# Minibinder variants against a DUF2019 domain-containing protein

Our target is a DUF2019 domain-containing protein: MNPRIKEIWMESLKKIETAYRKFEEAAIKHAEATETGNYTQANKSYQVIAKSARYLKETNSIKQLSKLLDSESVGVRIWAATYLLPIFERNAMQILQSIASGNNIHSLTAKMTIDEWEKGTLIL

Our starting minibinder: QKLSPEALAAQERFLRVYFGLGDEEEEDEEEELEELEEELARLLPSPEALLLFKSAAIQFKYTSKAAQDGSKEEKEEMIRRVIRIYVEFLQ

Co-folded model of the target and the binder:
Amino acid sequence: MNPRIKEIWMESLKKIETAYRKFEEAAIKHAEATETGNYTQANKSYQVIAKSARYLKETNSIKQLSKLLDSESVGVRIWAATYLLPIFERNAMQILQSIASGNNIHSLTAKMTIDEWEKGTLIL
Amino acid sequence: QKLSPEALAAQERFLRVYFGLGDEEEEDEEEELEELEEELARLLPSPEALLLFKSAAIQFKYTSKAAQDGSKEEKEEMIRRVIRIYVEFLQ
């Protein structure tokens, strides 16, 4: 293998791992910001979540998010399930419905995500 | 606590402006949104209720095809659904 080609491939793998970690971290921060009323940080975290998910989709790596479906963080579970709906619908919906059955701010987020998905209007 | 007709009307006006159904230019839209947020702060039962409403609006703007690219009819139906889900959650 050409050494330059190997370096390009290794850099691509590092970018995928970076996107995965940024997704997870931003989902945690989004949940925390939402819980404390930090509107600006919640929006900022959402933008990182969406950008990271886009990169994982473009690099055919979105399936890696399934490792996050049993996270301790409700924010990580919601966002991972949201982006996995197109490929692991049954499992993702079960997570979202479980969260939606609660009575907290994250339950409202899950309810609205489910509504958008069922209507075919969720942007992924 | 039940939402007053005034609170429901203010929510609808906020979402219409936020999703681009208003007649205002972008500059005037920001002023109108600020005024509607202040009105909602007075009309909603708590600061947490206002936070929930704003979070819902933001969620829909970034993740909803209807909010981004919907017809007037699709955006109006989405607005009614957002408010219904929000009201049911508060109860």

Every structure and binding outcome here comes from computation, not experiment.

(1) We begin with binder mutations I58->L, F60->G and R81->I. On the target, I58 touches Y39, F60 covers M112 and E116, and R81 forms a salt bridge with D115. My read: probably a loss in predicted affinity. The variant cannot be placed reliably, so contacts offer no explanation. The starting design remains the incumbent, our best so far and the base for the next variant.

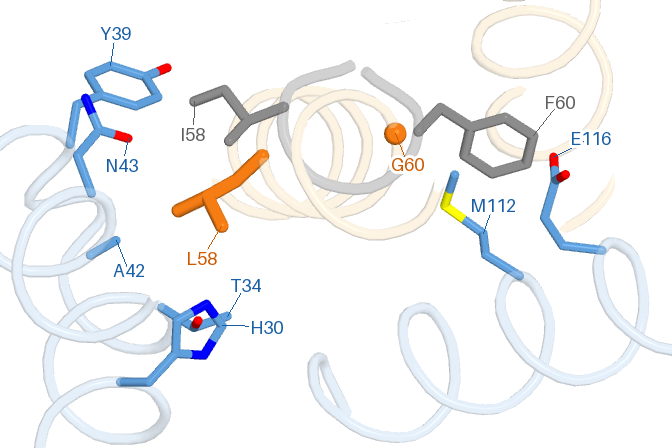
I58->L and F60->G near target Y39, M112 and E116, with old side chains gray, new ones orange and target residues blue. Here and below, any dashes link polar atoms that lie close in one sampled model; the text counts only contacts that most of the models share.

(2) Next come Y18->I, F60->Y and F89->Y. Y18 grazes target Y39, F60 covers target M112 and E116, and F89 nestles among target N103, S107, L108 and K111. Predicted binding afterward is weaker. Y60 hydrogen-bonds to target D115, while Y89 bonds to the backbone of target N104 but leaves N103 and S107. The polar contacts may not repay the lost packing.

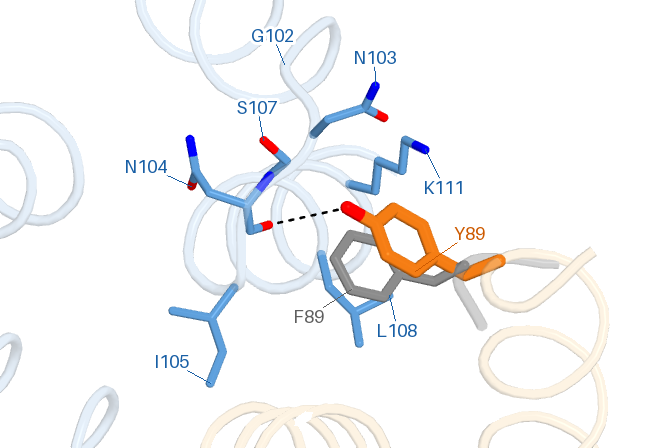
F89->Y with target N103, N104, S107, L108 and K111.

(3) Now take Y18->V and K65->N. Y18 brushes target Y39, while K65 lies against target T121 and I123, bonding backbone to backbone with T121. This variant's modelled binding is weaker than the incumbent's. No dependable pose emerges, leaving the cause open.

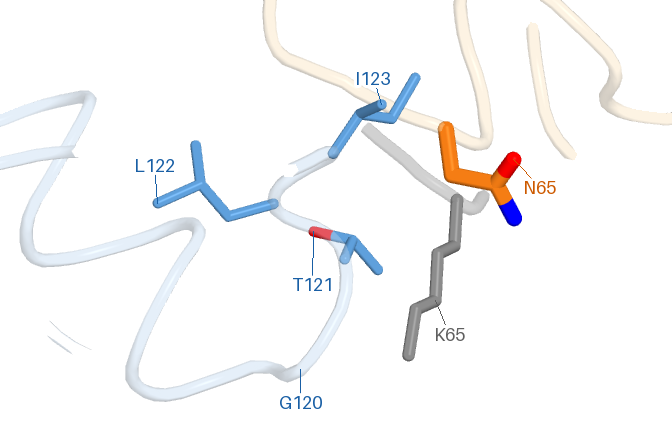
K65->N beside target T121, L122 and I123.

(4) Y62->H changes a helix 3 residue that leans on target Y46 and shares a backbone hydrogen bond with it. Here's my read: probably a large gain in predicted affinity, making this the incumbent. H62 hydrogen-bonds to target H30 and N43 and fits against A42, N43, Y46 and W79. The smaller ring, with its two nitrogens, seems to suit this partly polar, partly aromatic pocket.

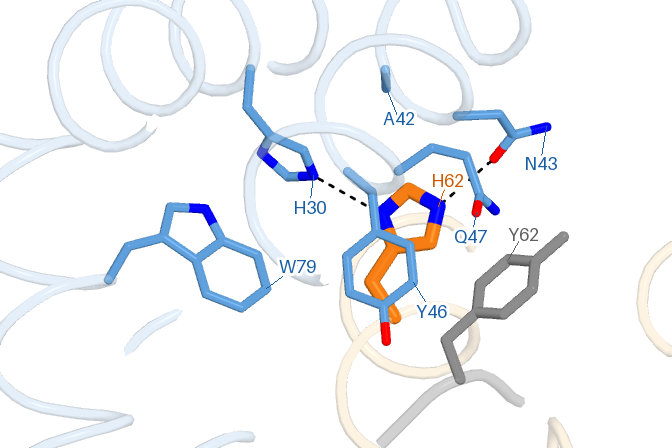
Y62->H among target H30, N43, Y46 and W79.

(5) Consider Y18->L with Q68->W. Y18 now rests on target Y39, and Q68 hydrogen-bonds to target Y46 and touches I123. Binding is expected to be weaker. W68 keeps target I123 but drops the bond, and L18 loses steady contact. Either could matter, as could lost packing at binder I58.

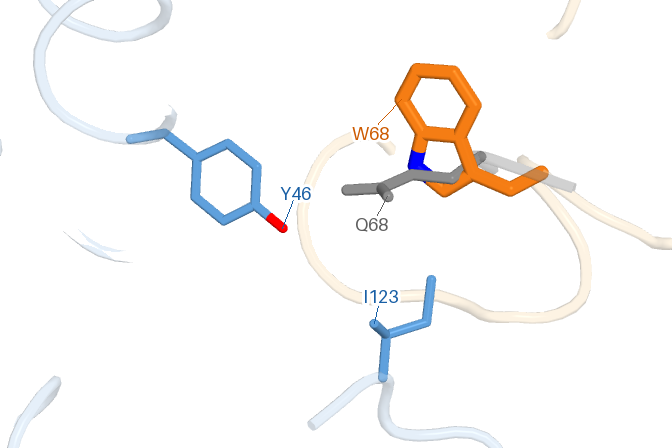
Q68->W with target Y46 and I123.

(6) We pair L51->Y with Q68->F. L51 contacts target E35, T36 and I105, while Q68 spans target Y46 and I123. Against the incumbent, this variant's computed binding is far weaker. Y51 only skims the target, and F68 cannot hydrogen-bond to target Y46. Both aromatic replacements at 68 sacrifice that bond, suggesting it is useful, though neither is tested alone.

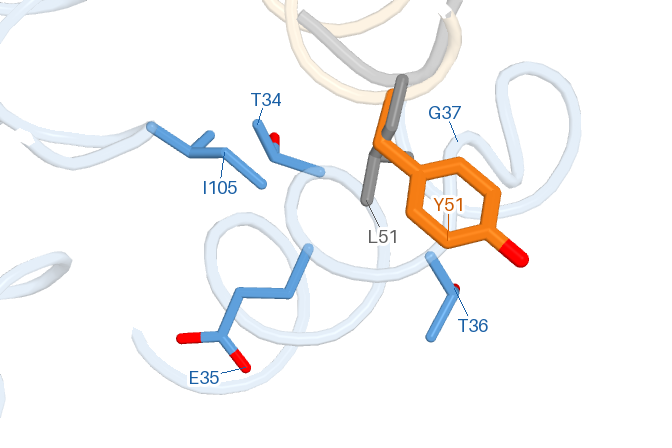
L51->Y near target E35, T36 and I105.

(7) Now for E37->D, H62->N and K65->I. On the target, E37 hydrogen-bonds to Y39, H62 bonds to H30 and N43, and K65 lines T121 through I123. I read the prediction as probably no real difference, so the incumbent stays. D37 loses its bond, but N62 keeps both of histidine's, and I65 preserves the backbone bond and packing. An amide can apparently cover histidine's polar role.

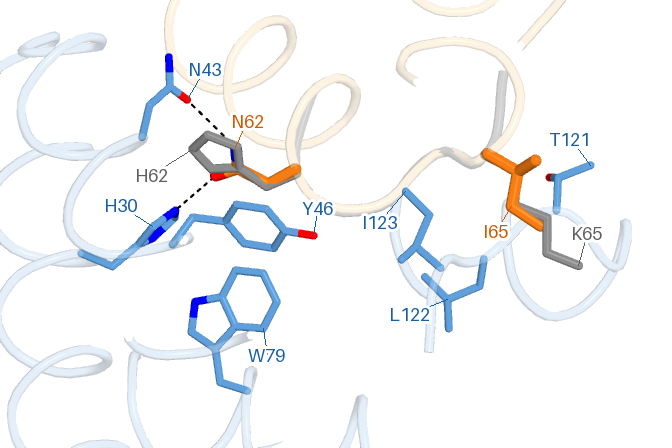
H62->N and K65->I with target H30, N43, T121 and I123.

(8) L51->Q alone replaces the leucine against target E35, T36 and I105. Predicted binding is about the same, and we keep leucine. Q51 touches target T36 and hydrogen-bonds to the backbone of E35, plausibly an even trade for hydrophobic contact.

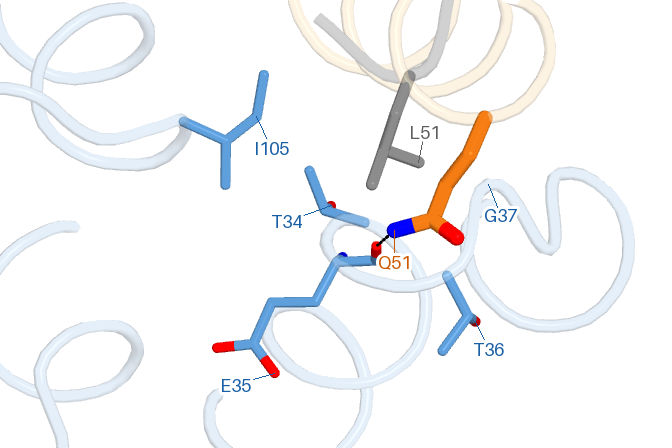
L51->Q beside target E35, T36 and I105.

(9) E37->W and F89->L alter the hydrogen-bond partner of target Y39 and the ring among target N103, S107, L108 and K111. This variant is modelled to bind far more weakly than the incumbent. W37 finds no stable contact, and L89 reaches only target L108. Since variant 7 tolerates losing the bond at 37, I suspect the missing ring.

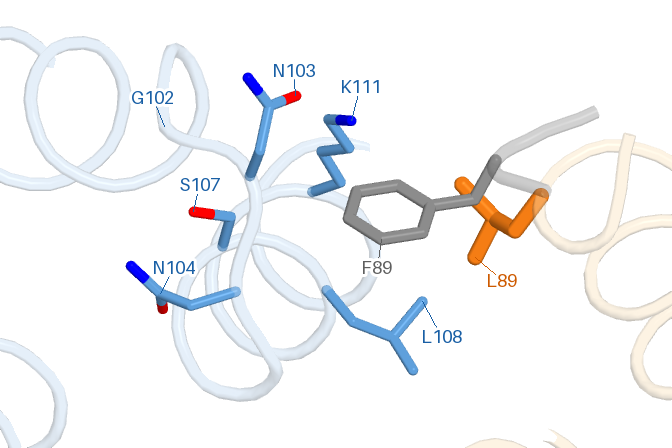
F89->L with target N103, S107, L108 and K111.

(10) Next are H62->G and I85->R. H62 occupies the pocket around target H30 and N43, and I85 touches target M112. My read: probably a large loss in predicted affinity. Glycine vacates the pocket, a likely cost. R85 forms a salt bridge with target D115, but binder R81 loses its own, so that pairing merely changes hands.

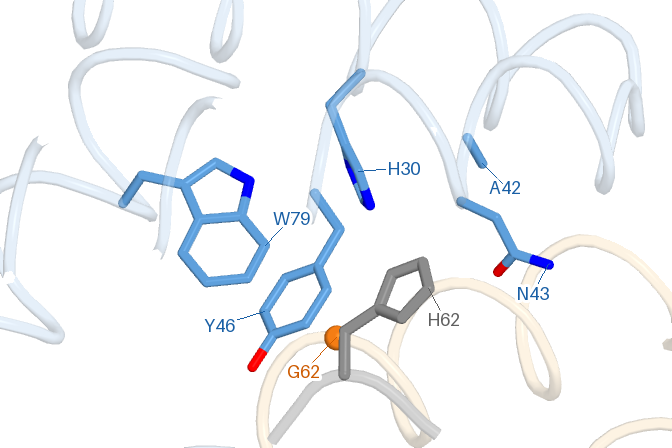
H62->G among target H30, N43, Y46 and W79.

(11) Take F60->N, H62->S and F89->H together. On the target, F60 covers M112 and E116, H62 bonds to H30 and N43, and F89 sits by L108 and K111. Computed binding is far weaker. N60 and H89 add hydrogen bonds to target E116 and K111 respectively, but S62 misses both of histidine's. Serine may be too short, though three mutations share the result.

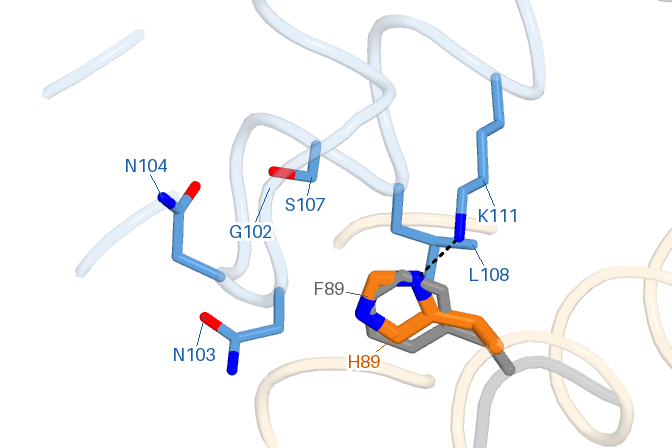
F89->H near target N103, S107, L108 and K111.

(12) We turn to A56->W and M78->L. A56 touches target M112, while M78 has no regular target partner. This variant's predicted binding is stronger than the incumbent's, and both mutations carry forward. W56 spans target L108 and M112, possibly burying more hydrophobic surface. L78 also lacks steady contact but might act through the binder's fold, so neither gets sole credit.

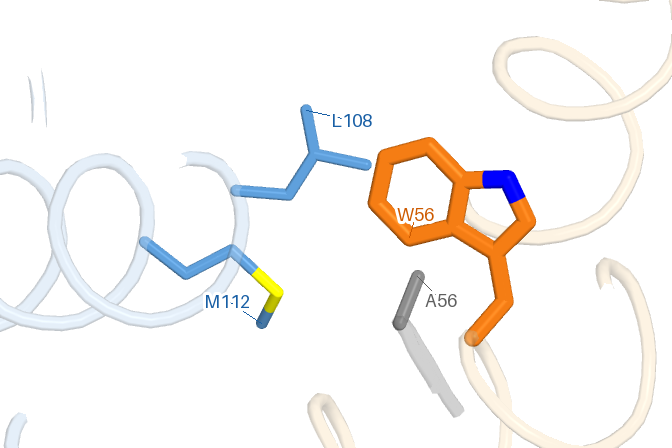
A56->W with target L108 and M112.

(13) Here are L51->K, A57->V and K61->R. L51 touches target T36, A57 has no consistent target contact, and K61 grazes target N43. I read this as probably a large drop in computed affinity. Contacts at these positions hardly change and don't explain it. Binder W56 does leave target M112, perhaps reflecting a shift of helix 3.

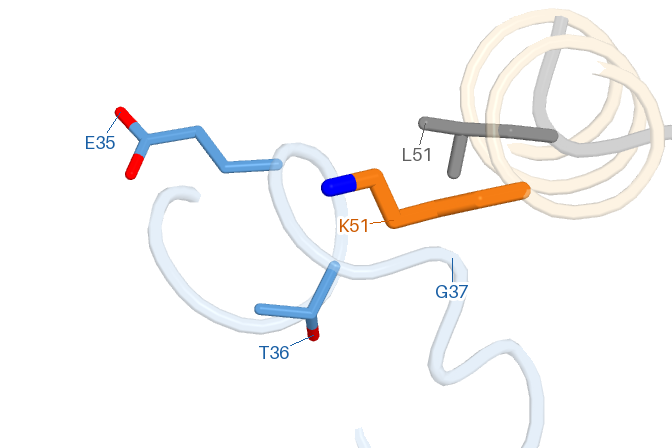
L51->K beside target E35, T36 and G37.

(14) Now try E30->L, I58->K and T63->G. On the target, E30 brushes T40, I58 rests against G37, Y39 and A42, and T63 pairs backbones with I123. Binding is predicted to be far weaker. Without a trustworthy pose I can only speculate: lysine may bury a charge, and glycine may loosen the end of helix 3.

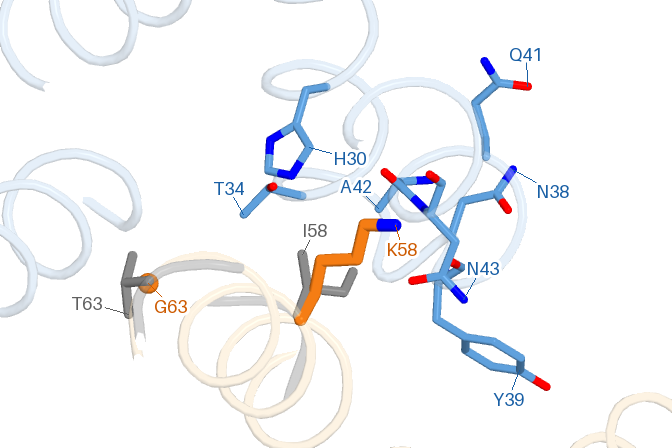
I58->K and T63->G, laid onto the incumbent's pose, near target Y39, A42 and N43.

(15) F14->Y comes with Q59->Y. F14 leans on target Y39, and Q59 hydrogen-bonds to both backbone and side chain of target T109. Beside the incumbent, this variant's modelled binding is far weaker. Y59 keeps the contact without the bonds, and binder Y14, E37 and K54 all lose some grip on target Y39. Disruption at both sites may add up.

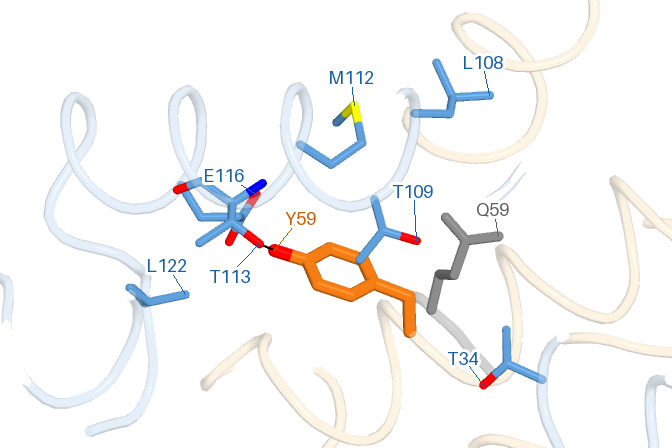
Q59->Y with target T109, M112 and T113.

(16) Next come S55->A, W56->A and F60->A. On the target, S55 bonds to the T34 backbone and touches I105, W56 covers L108 and M112, and F60 meets M112. My read: probably a gain in predicted affinity, and all three carry forward. A55 and A56 retain target I105 and M112 respectively, while A60 hardly reaches M112. Binder L52 gains target I105 and L108, and binder K54 bonds to the backbone of target G37. Small, helix-favoring residues may together seat helix 3 better.

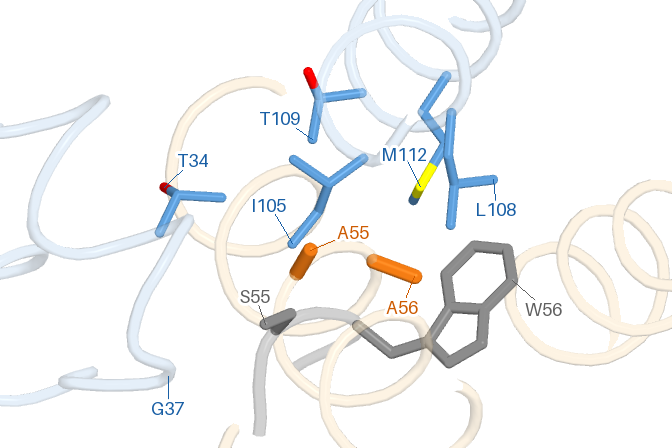
S55->A and W56->A near target T34, I105, L108 and M112.

(17) R84->D reverses a positive charge close to target K119. Expected binding is about the same, so arginine stays. D84 makes no lasting contact, which suggests the original repulsion matters little.

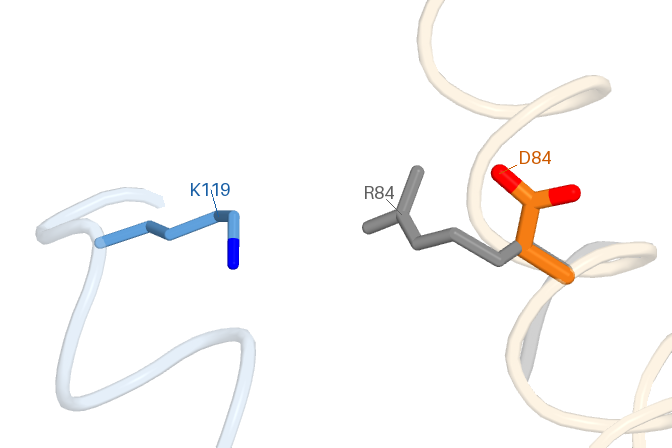
R84->D with target K119.

(18) Consider Q59->F and Y86->F. Q59 now touches target T109 and M112 and hydrogen-bonds to T113, while Y86 grazes target L108. This variant's predicted binding is on par with that of the incumbent, which we keep. F86 has no steady contact. F59 gives up the bond but adds target H30, I78 and W79. That packing, which tyrosine misses in variant 15, may compensate.

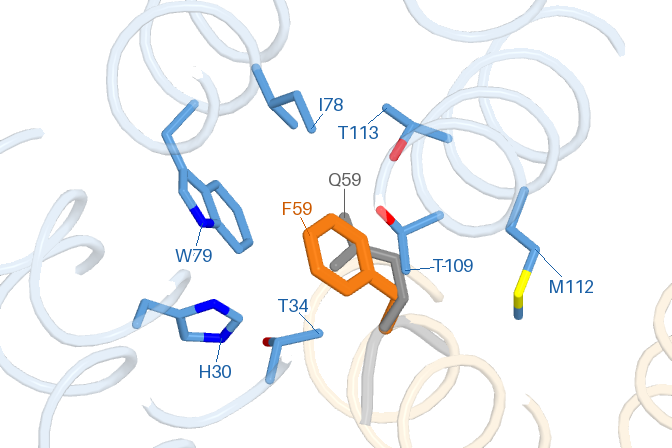
Q59->F among target H30, I78, W79, T109 and M112.

The best design overall is variant 16, carrying S55->A, F60->A, Y62->H and M78->L, with position 56 back at alanine. Its interface is modelled confidently, and its predicted binding is far stronger than the start's.

Its sequence: QKLSPEALAAQERFLRVYFGLGDEEEEDEEEELEELEEELARLLPSPEALLLFKAAAIQAKHTSKAAQDGSKEEKEELIRRVIRIYVEFLQ

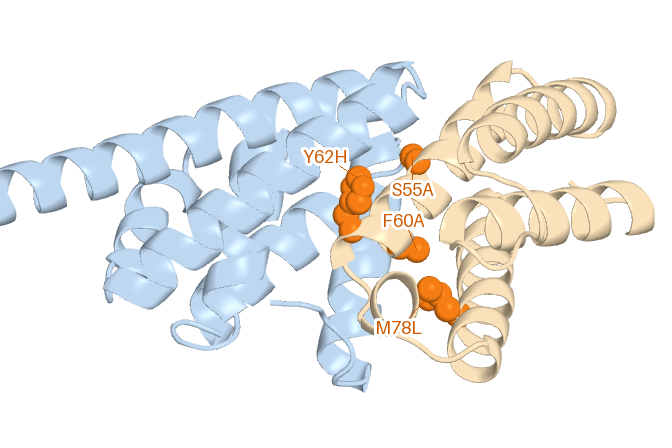
The final complex, with the target pale blue, the binder pale orange and side chains that differ from the start as orange spheres.

So what does this target want? The predictions most clearly favor a compact polar side chain at binder position 62 that reaches target H30 and N43: histidine, or apparently asparagine. They favor alanines at 55, 56 and 60 as a group, facing target I105 and M112. Position 59 appears to accept glutamine or phenylalanine, and 51 leucine or glutamine.

With less certainty, because the mutations come in combinations, they favor keeping F89 against target L108 and its neighbors, Y18 and I58 on target Y39, and Q68 bonded to target Y46. The best design also retains backbone bonds from T63 and K65 to target I123 and T121, and salt bridges from R81 to target D115 and E116.

The predictions argue against tyrosine at 62 and, more tentatively, against glycine or serine there, aromatics at 68, lysine at 58 and replacing the phenylalanine at 89.